A site made mostly of beta strands and their connecting loops poses a mixed chemical problem: a binder has to cover nonpolar side chains while replacing the water around nearby charges and exposed backbone. That was the task for a nanobody (VHH) against a DUF2969 domain-containing protein from Ligilactobacillus.

Target sequence: MSKREKNIEILEVEKIVDNNTITELTTKDQEVIGRILQDGKRYIAELKNGETFRVSSQAEAMEILLREYHLHR

Starting nanobody: QLQLQESGPGLVKPSETLSLTCTVSGGSIDSFGKYWSWIRQPPGKGLEWIGHINSFGSSKYNPSLENRVTISVDTSKNQFSLKLSSVTAADTAVYYCARGPTEGRDPLDFDYRGQGTLVTVSS

None of these nanobodies was made or assayed, so every structure and binding outcome is a prediction. Numbering is sequential along each chain and follows no antibody scheme. Mutations were always in the binder, and each candidate was built on the best design so far, the baseline.

At the start, the binder's CDR1 lay against target D18, R35 and a patch around L37 and I44. CDR2 sat by target V32 and K48, while CDR3 reached target G50 and R54.

Given S58R+T102S, the model expected weaker binding. In the baseline, CDR2's S58 had grazed target K48 and N49, and CDR3's T102 had hydrogen-bonded to the backbone of target G50. The candidate could not be placed reliably, so repulsion between the arginine and target K48 was only a possible cause.

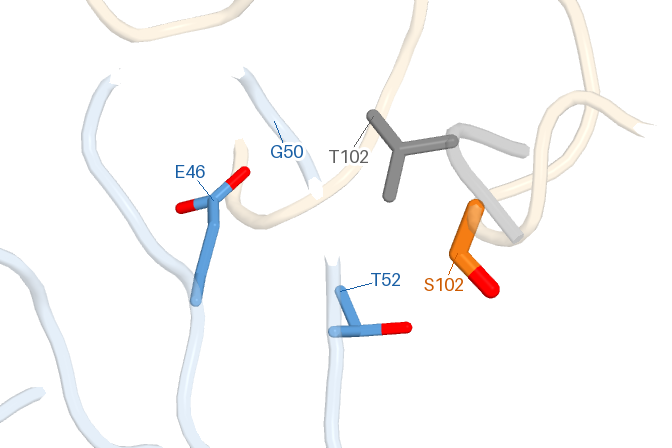
T102S, overlaid on the earlier pose near target E46, G50 and T52, with the old side chain gray, the new one orange and target residues blue. These views use one predicted model apiece and draw its polar contacts as dashes; the text goes by what most predictions agree on, which may be fewer bonds.

Judged against the baseline, T102S+E103T left predicted binding about the same and was not kept. Serine preserved both the hydrogen bond and the packing at target G50, suggesting that threonine's methyl was dispensable. Binder position 103 traded its salt bridge to target R54 for contact with target T52, and binder Y35 settled against target G50.

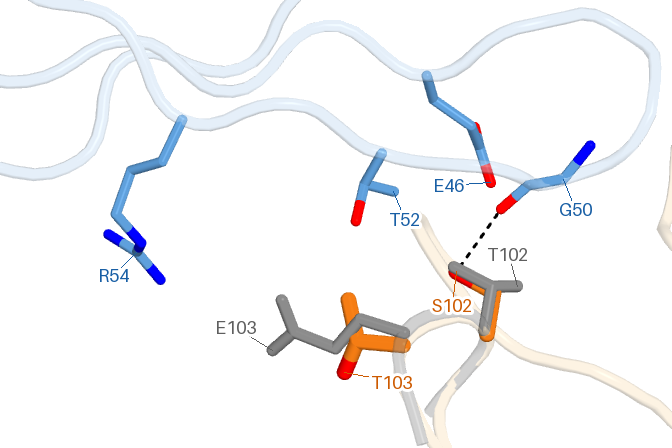
T102S+E103T beside target E46, G50, T52 and R54.

The computed verdict on F32I+T102Y was detrimental. CDR1's F32 had nestled among target I22, R35, I36, L37, I44 and E46. A branched isoleucine might have covered that patch poorly, or tyrosine might have crowded target G50, but no dependable pose emerged to distinguish these ideas.

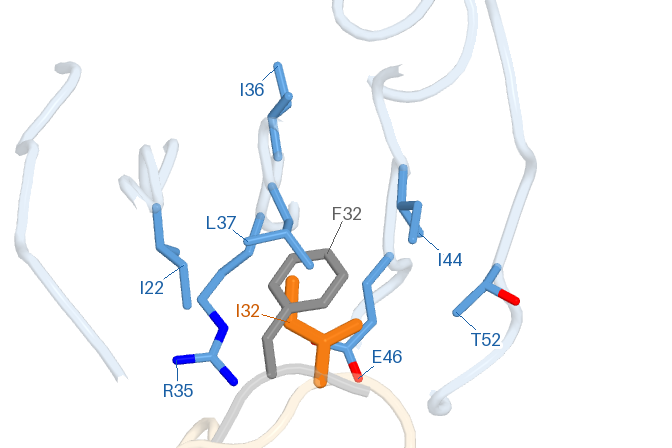
F32I among target I22, R35, L37, I44 and E46.

Following S55A+S58Y+E103D, the target was predicted to be bound better, and this became the baseline. Binder Y58 rested against target K48 and N49, which serine had hardly reached. Meanwhile, A55 gave up a faint contact with target R35, and D103 lost the salt bridge to target R54. The ring's added surface was a plausible source of the gain, though it was never tested alone.

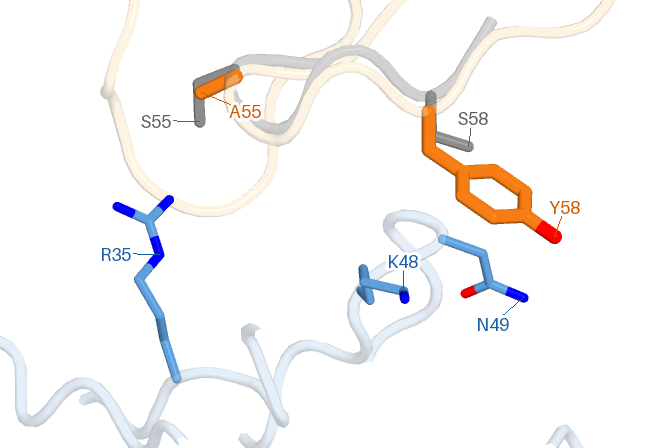
S58Y+S55A near target R35, K48 and N49.

With K34Y+S59P+D103T, the model expected diminished binding. Binder position 34 lost a marginal contact with target E46, position 59 stayed off the interface, and position 103 still skimmed target T52. These contacts explained little, although proline could have strained CDR2.

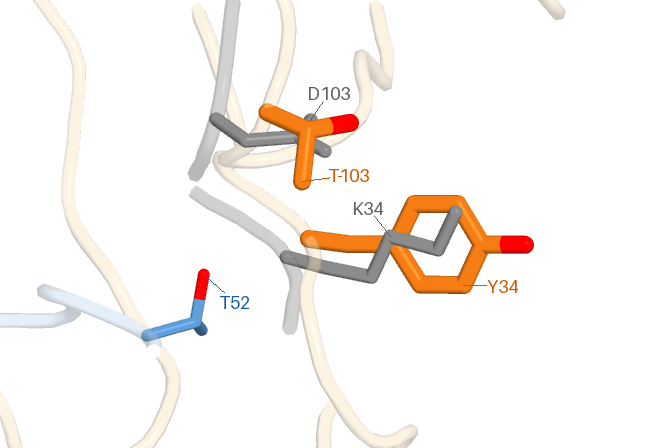
D103T+K34Y with target T52.

Compared with the baseline, D30N+T102S improved predicted binding and was carried forward. CDR1's N30 kept the backbone hydrogen bond to target R35 without the salt bridge, S102 held on to target G50, and binder D103 gained a hydrogen bond to target T52. An exposed salt bridge can cost as much in lost hydration as it returns, which may be why this one was expendable.

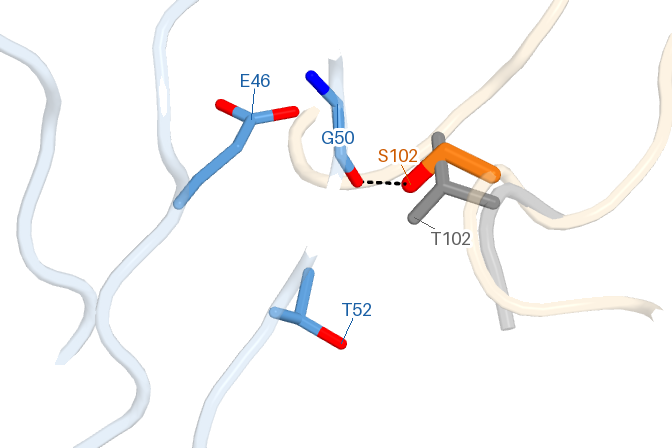
T102S beside target E46, G50 and T52.

N30T+S31N came out as strongly detrimental in the calculation. Both CDR1 positions kept their backbone hydrogen bonds to target R35, and N31 bonded to target D18 as serine had. Binder D103 lost its bond to target T52, but that hardly accounted for so large a drop.

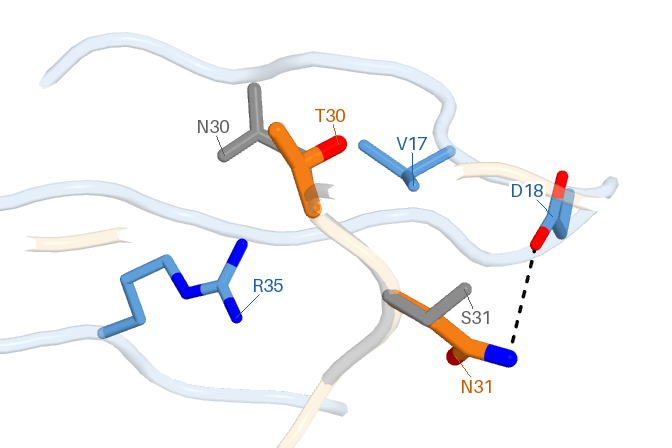
S31N+N30T near target V17, D18 and R35.

After S28R+S31D+N54R, the target was expected to be held far more weakly, and no reliable complex was found. Binder S28 and S31 had hydrogen-bonded to target D18, and CDR2's N54 to the backbone of target K48. Aspartate may have repelled target D18, while the long arginines may have fitted badly where compact residues had been.

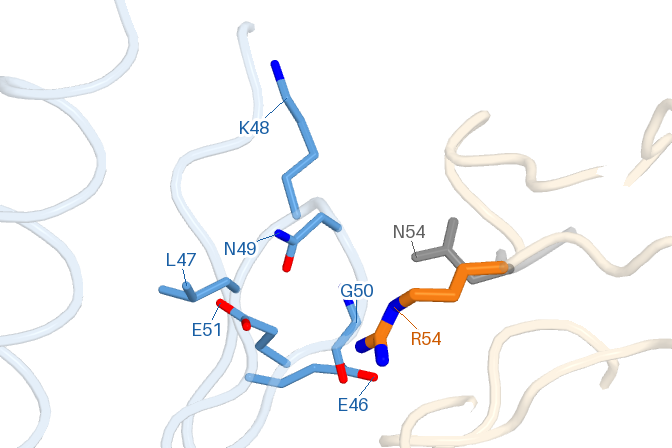
N54R, overlaid on the earlier pose, along target E46 through E51.

Given I29V+N30D, the expectation was poorer binding. Neither residue at binder position 29 made steady contact with the target. D30 restored the salt bridge to target R35, while binder D103 lost its bond to target T52. This fitted a preference for asparagine over aspartate, although the smaller valine could also have loosened CDR1.

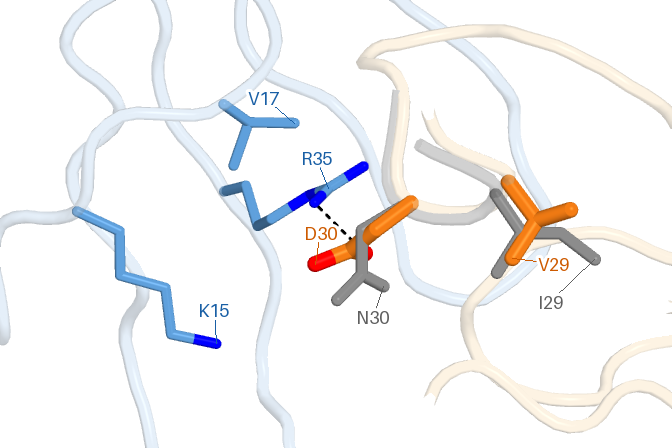
N30D+I29V near target K15, V17 and R35.

Set against the baseline, K34Y+P101D+D103T greatly diminished modelled binding. T103 lost the hydrogen bond to target T52, Y34 stayed marginal at target E46, and binder N30 gained a bond to target R35. Position 101 had no steady contact either way, so any cost of removing proline probably came through CDR3's shape or charge.

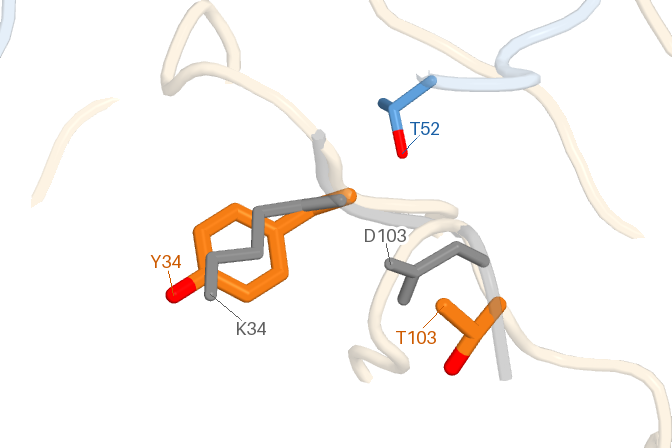
D103T+K34Y shown with target T52.

For S31Y+G33Y+Y58Q, the predicted verdict was severely detrimental, with no trustworthy pose. Binder S31 and G33 had been hydrogen-bonded to target D18 and E46 respectively, and two large rings may have prevented that close approach. Glutamine also removed the aromatic surface that had lain against target N49.

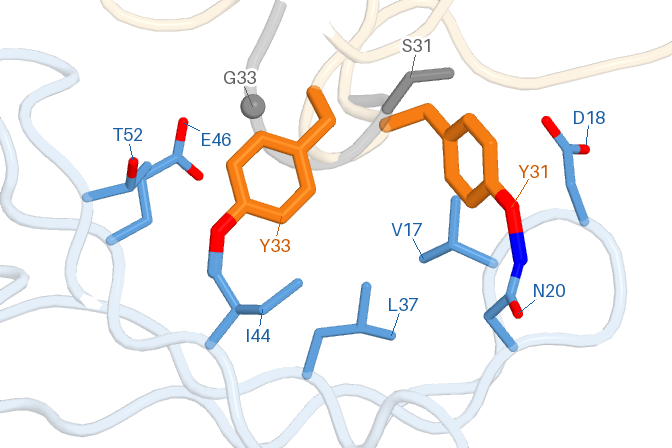
G33Y+S31Y near target D18, L37, I44 and E46.

Following G27R+S102Y, the target was predicted to be bound less well. R27 made fuller contact with target D18 than glycine had, but Y102 lost serine's hydrogen bond and packing at target G50. The bond from binder D103 to target T52 also went. Tyrosine at 102 had now appeared in two losing candidates, suggesting it was too bulky there.

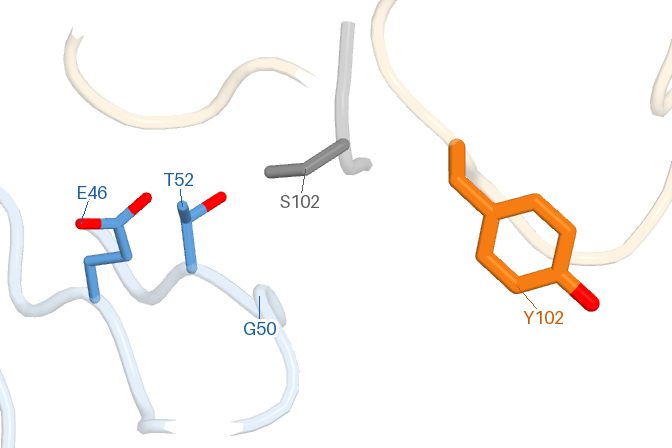
S102Y beside target E46, G50 and T52.

With G27A+G100S, the model expected stronger binding, and both mutations joined the baseline. A27 still only brushed target D18, position 100 remained without steady contact, and binder D103 lost its bond to target T52. The contacts did not explain the gain, but replacing two glycines may have made the loops less costly to hold in place.

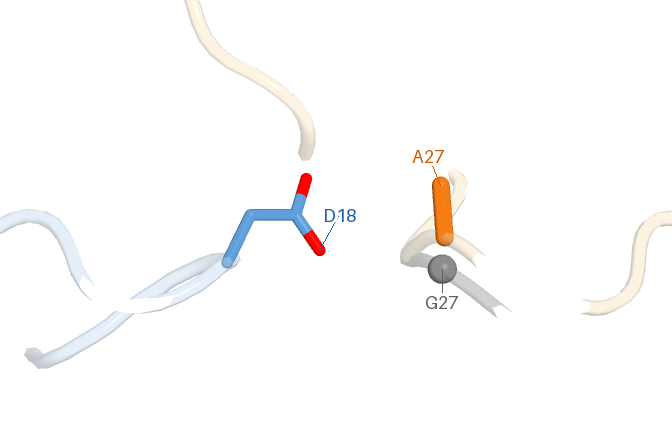
G27A beside target D18.

Judged against that baseline, G33L+F56Y+S102G gave much weaker predicted binding. L33 kept the backbone bond to target E46 and added packing on target I44, E46 and T52. CDR2's Y56 gained a hydrogen bond to target R35 but lost contact with target E46, while G102 nearly let go of target G50. The added contacts apparently could not offset that loss, or brought strain of their own.

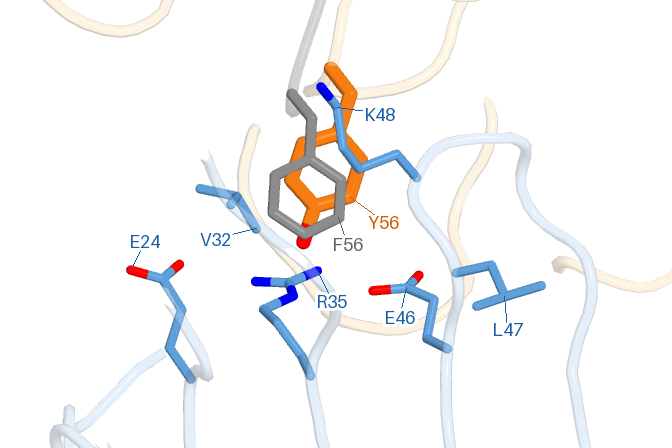
F56Y among target V32, R35, E46 and K48.

N30D+Y35F was rated detrimental by the model. Binder F35 still lay against target G50 but, lacking the hydroxyl, lost the hydrogen bond to the backbone of target N49. D30 again recovered its salt bridge to target R35 in a losing candidate. Either mutation could have been responsible.

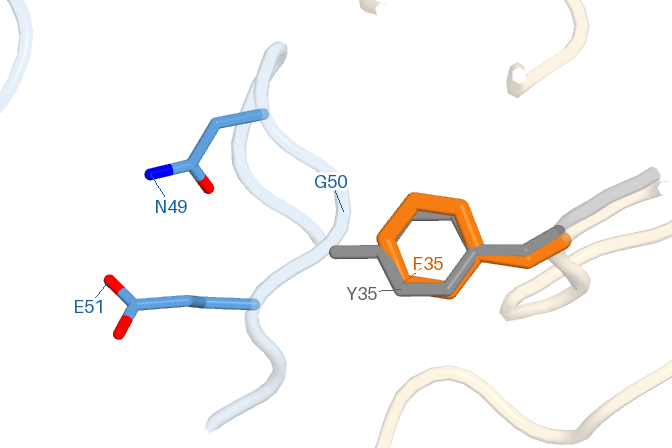
Y35F near target N49, G50 and E51.

After F32H+Y35S, the target was expected to be bound far less well. H32 hydrogen-bonded to the backbone of target I44 but lost packing on target R35 and I36, and S35 no longer reached target N49 or G50. Binder D103 regained its hold on target T52, which seemingly could not repay the loss of two larger rings.

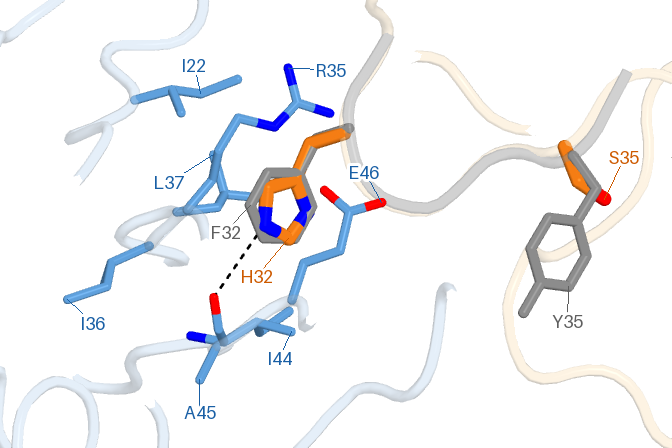
F32H+Y35S with target I22, R35, L37, I44 and E46.

Given S31R+F32R+Y35H, the model expected sharply diminished binding and offered no convincing pose. The original residues had engaged target D18, the patch around L37, and the N49 backbone. Putting a charge onto that largely nonpolar patch was a likely penalty, though three contacts were altered at once.

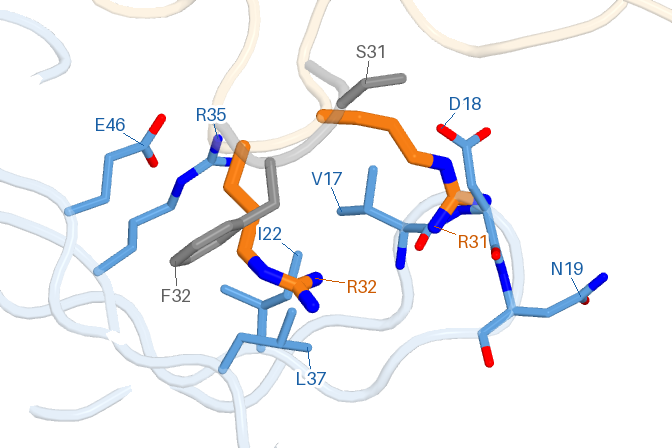
F32R+S31R, overlaid on the earlier pose, near target D18, I22, R35, L37 and E46.

Relative to the baseline, F32M+D103G made computed binding far worse. M32 touched the same target residues as phenylalanine, and G103 gave up only a slight contact with target T52, so the contacts left the drop unexplained. A flexible chain may have filled the patch less well than a flat ring, or glycine may have loosened CDR3.

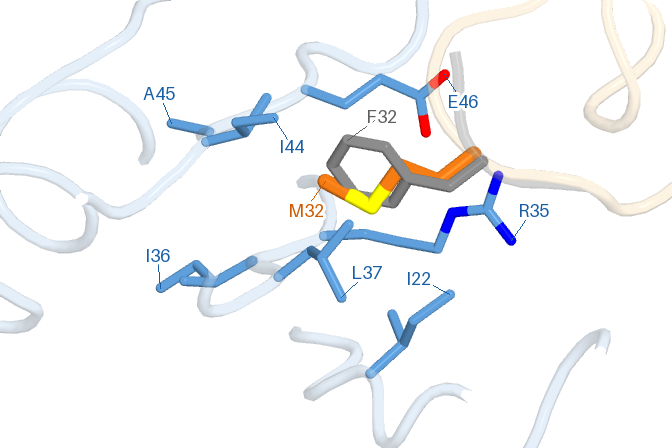
F32M among target I22, R35, L37, I44 and E46.

The best design overall carried G27A+D30N+S55A+S58Y+G100S+T102S+E103D. It was predicted to bind far better than the start, with moderate confidence in the modelled interface.

Final sequence: QLQLQESGPGLVKPSETLSLTCTVSGASINSFGKYWSWIRQPPGKGLEWIGHINAFGYSKYNPSLENRVTISVDTSKNQFSLKLSSVTAADTAVYYCARSPSDGRDPLDFDYRGQGTLVTVSS

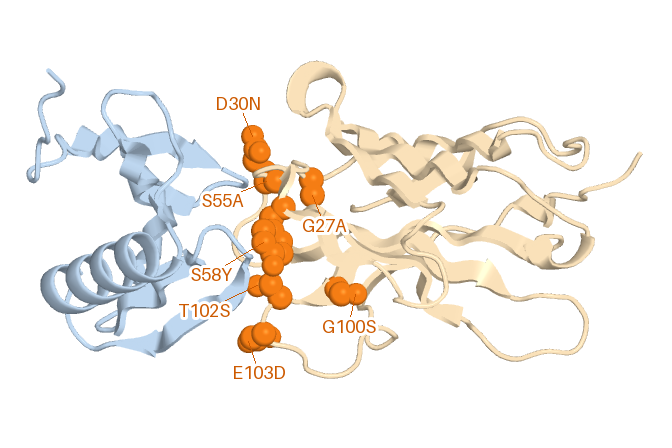
The final complex, with the target pale blue, the binder pale orange and side chains that differ from the start as orange spheres.

For this target, the predictions favored an interface centered on binder F32, whose ring covered the patch around target I22, L37 and I44. Every candidate that replaced it fared worse, though always alongside other mutations. Around it, they favored the compact S28, N30, S31 and G33, with backbone hydrogen bonds to target D18, R35 and E46. Along target K48 to G50, they favored aromatic packing from binder Y35, F56 and Y58, plus hydrogen bonds to the target backbone from Y35, N54 and a small hydroxyl residue at 102. Alanine at 27 and serine at 100 helped as a pair.

The predictions argued against bulk at binder positions 31, 33 and 102, and against giving up those bonds to the target backbone. They also gave little reason to chase salt bridges, since the best design had shed both of the original ones.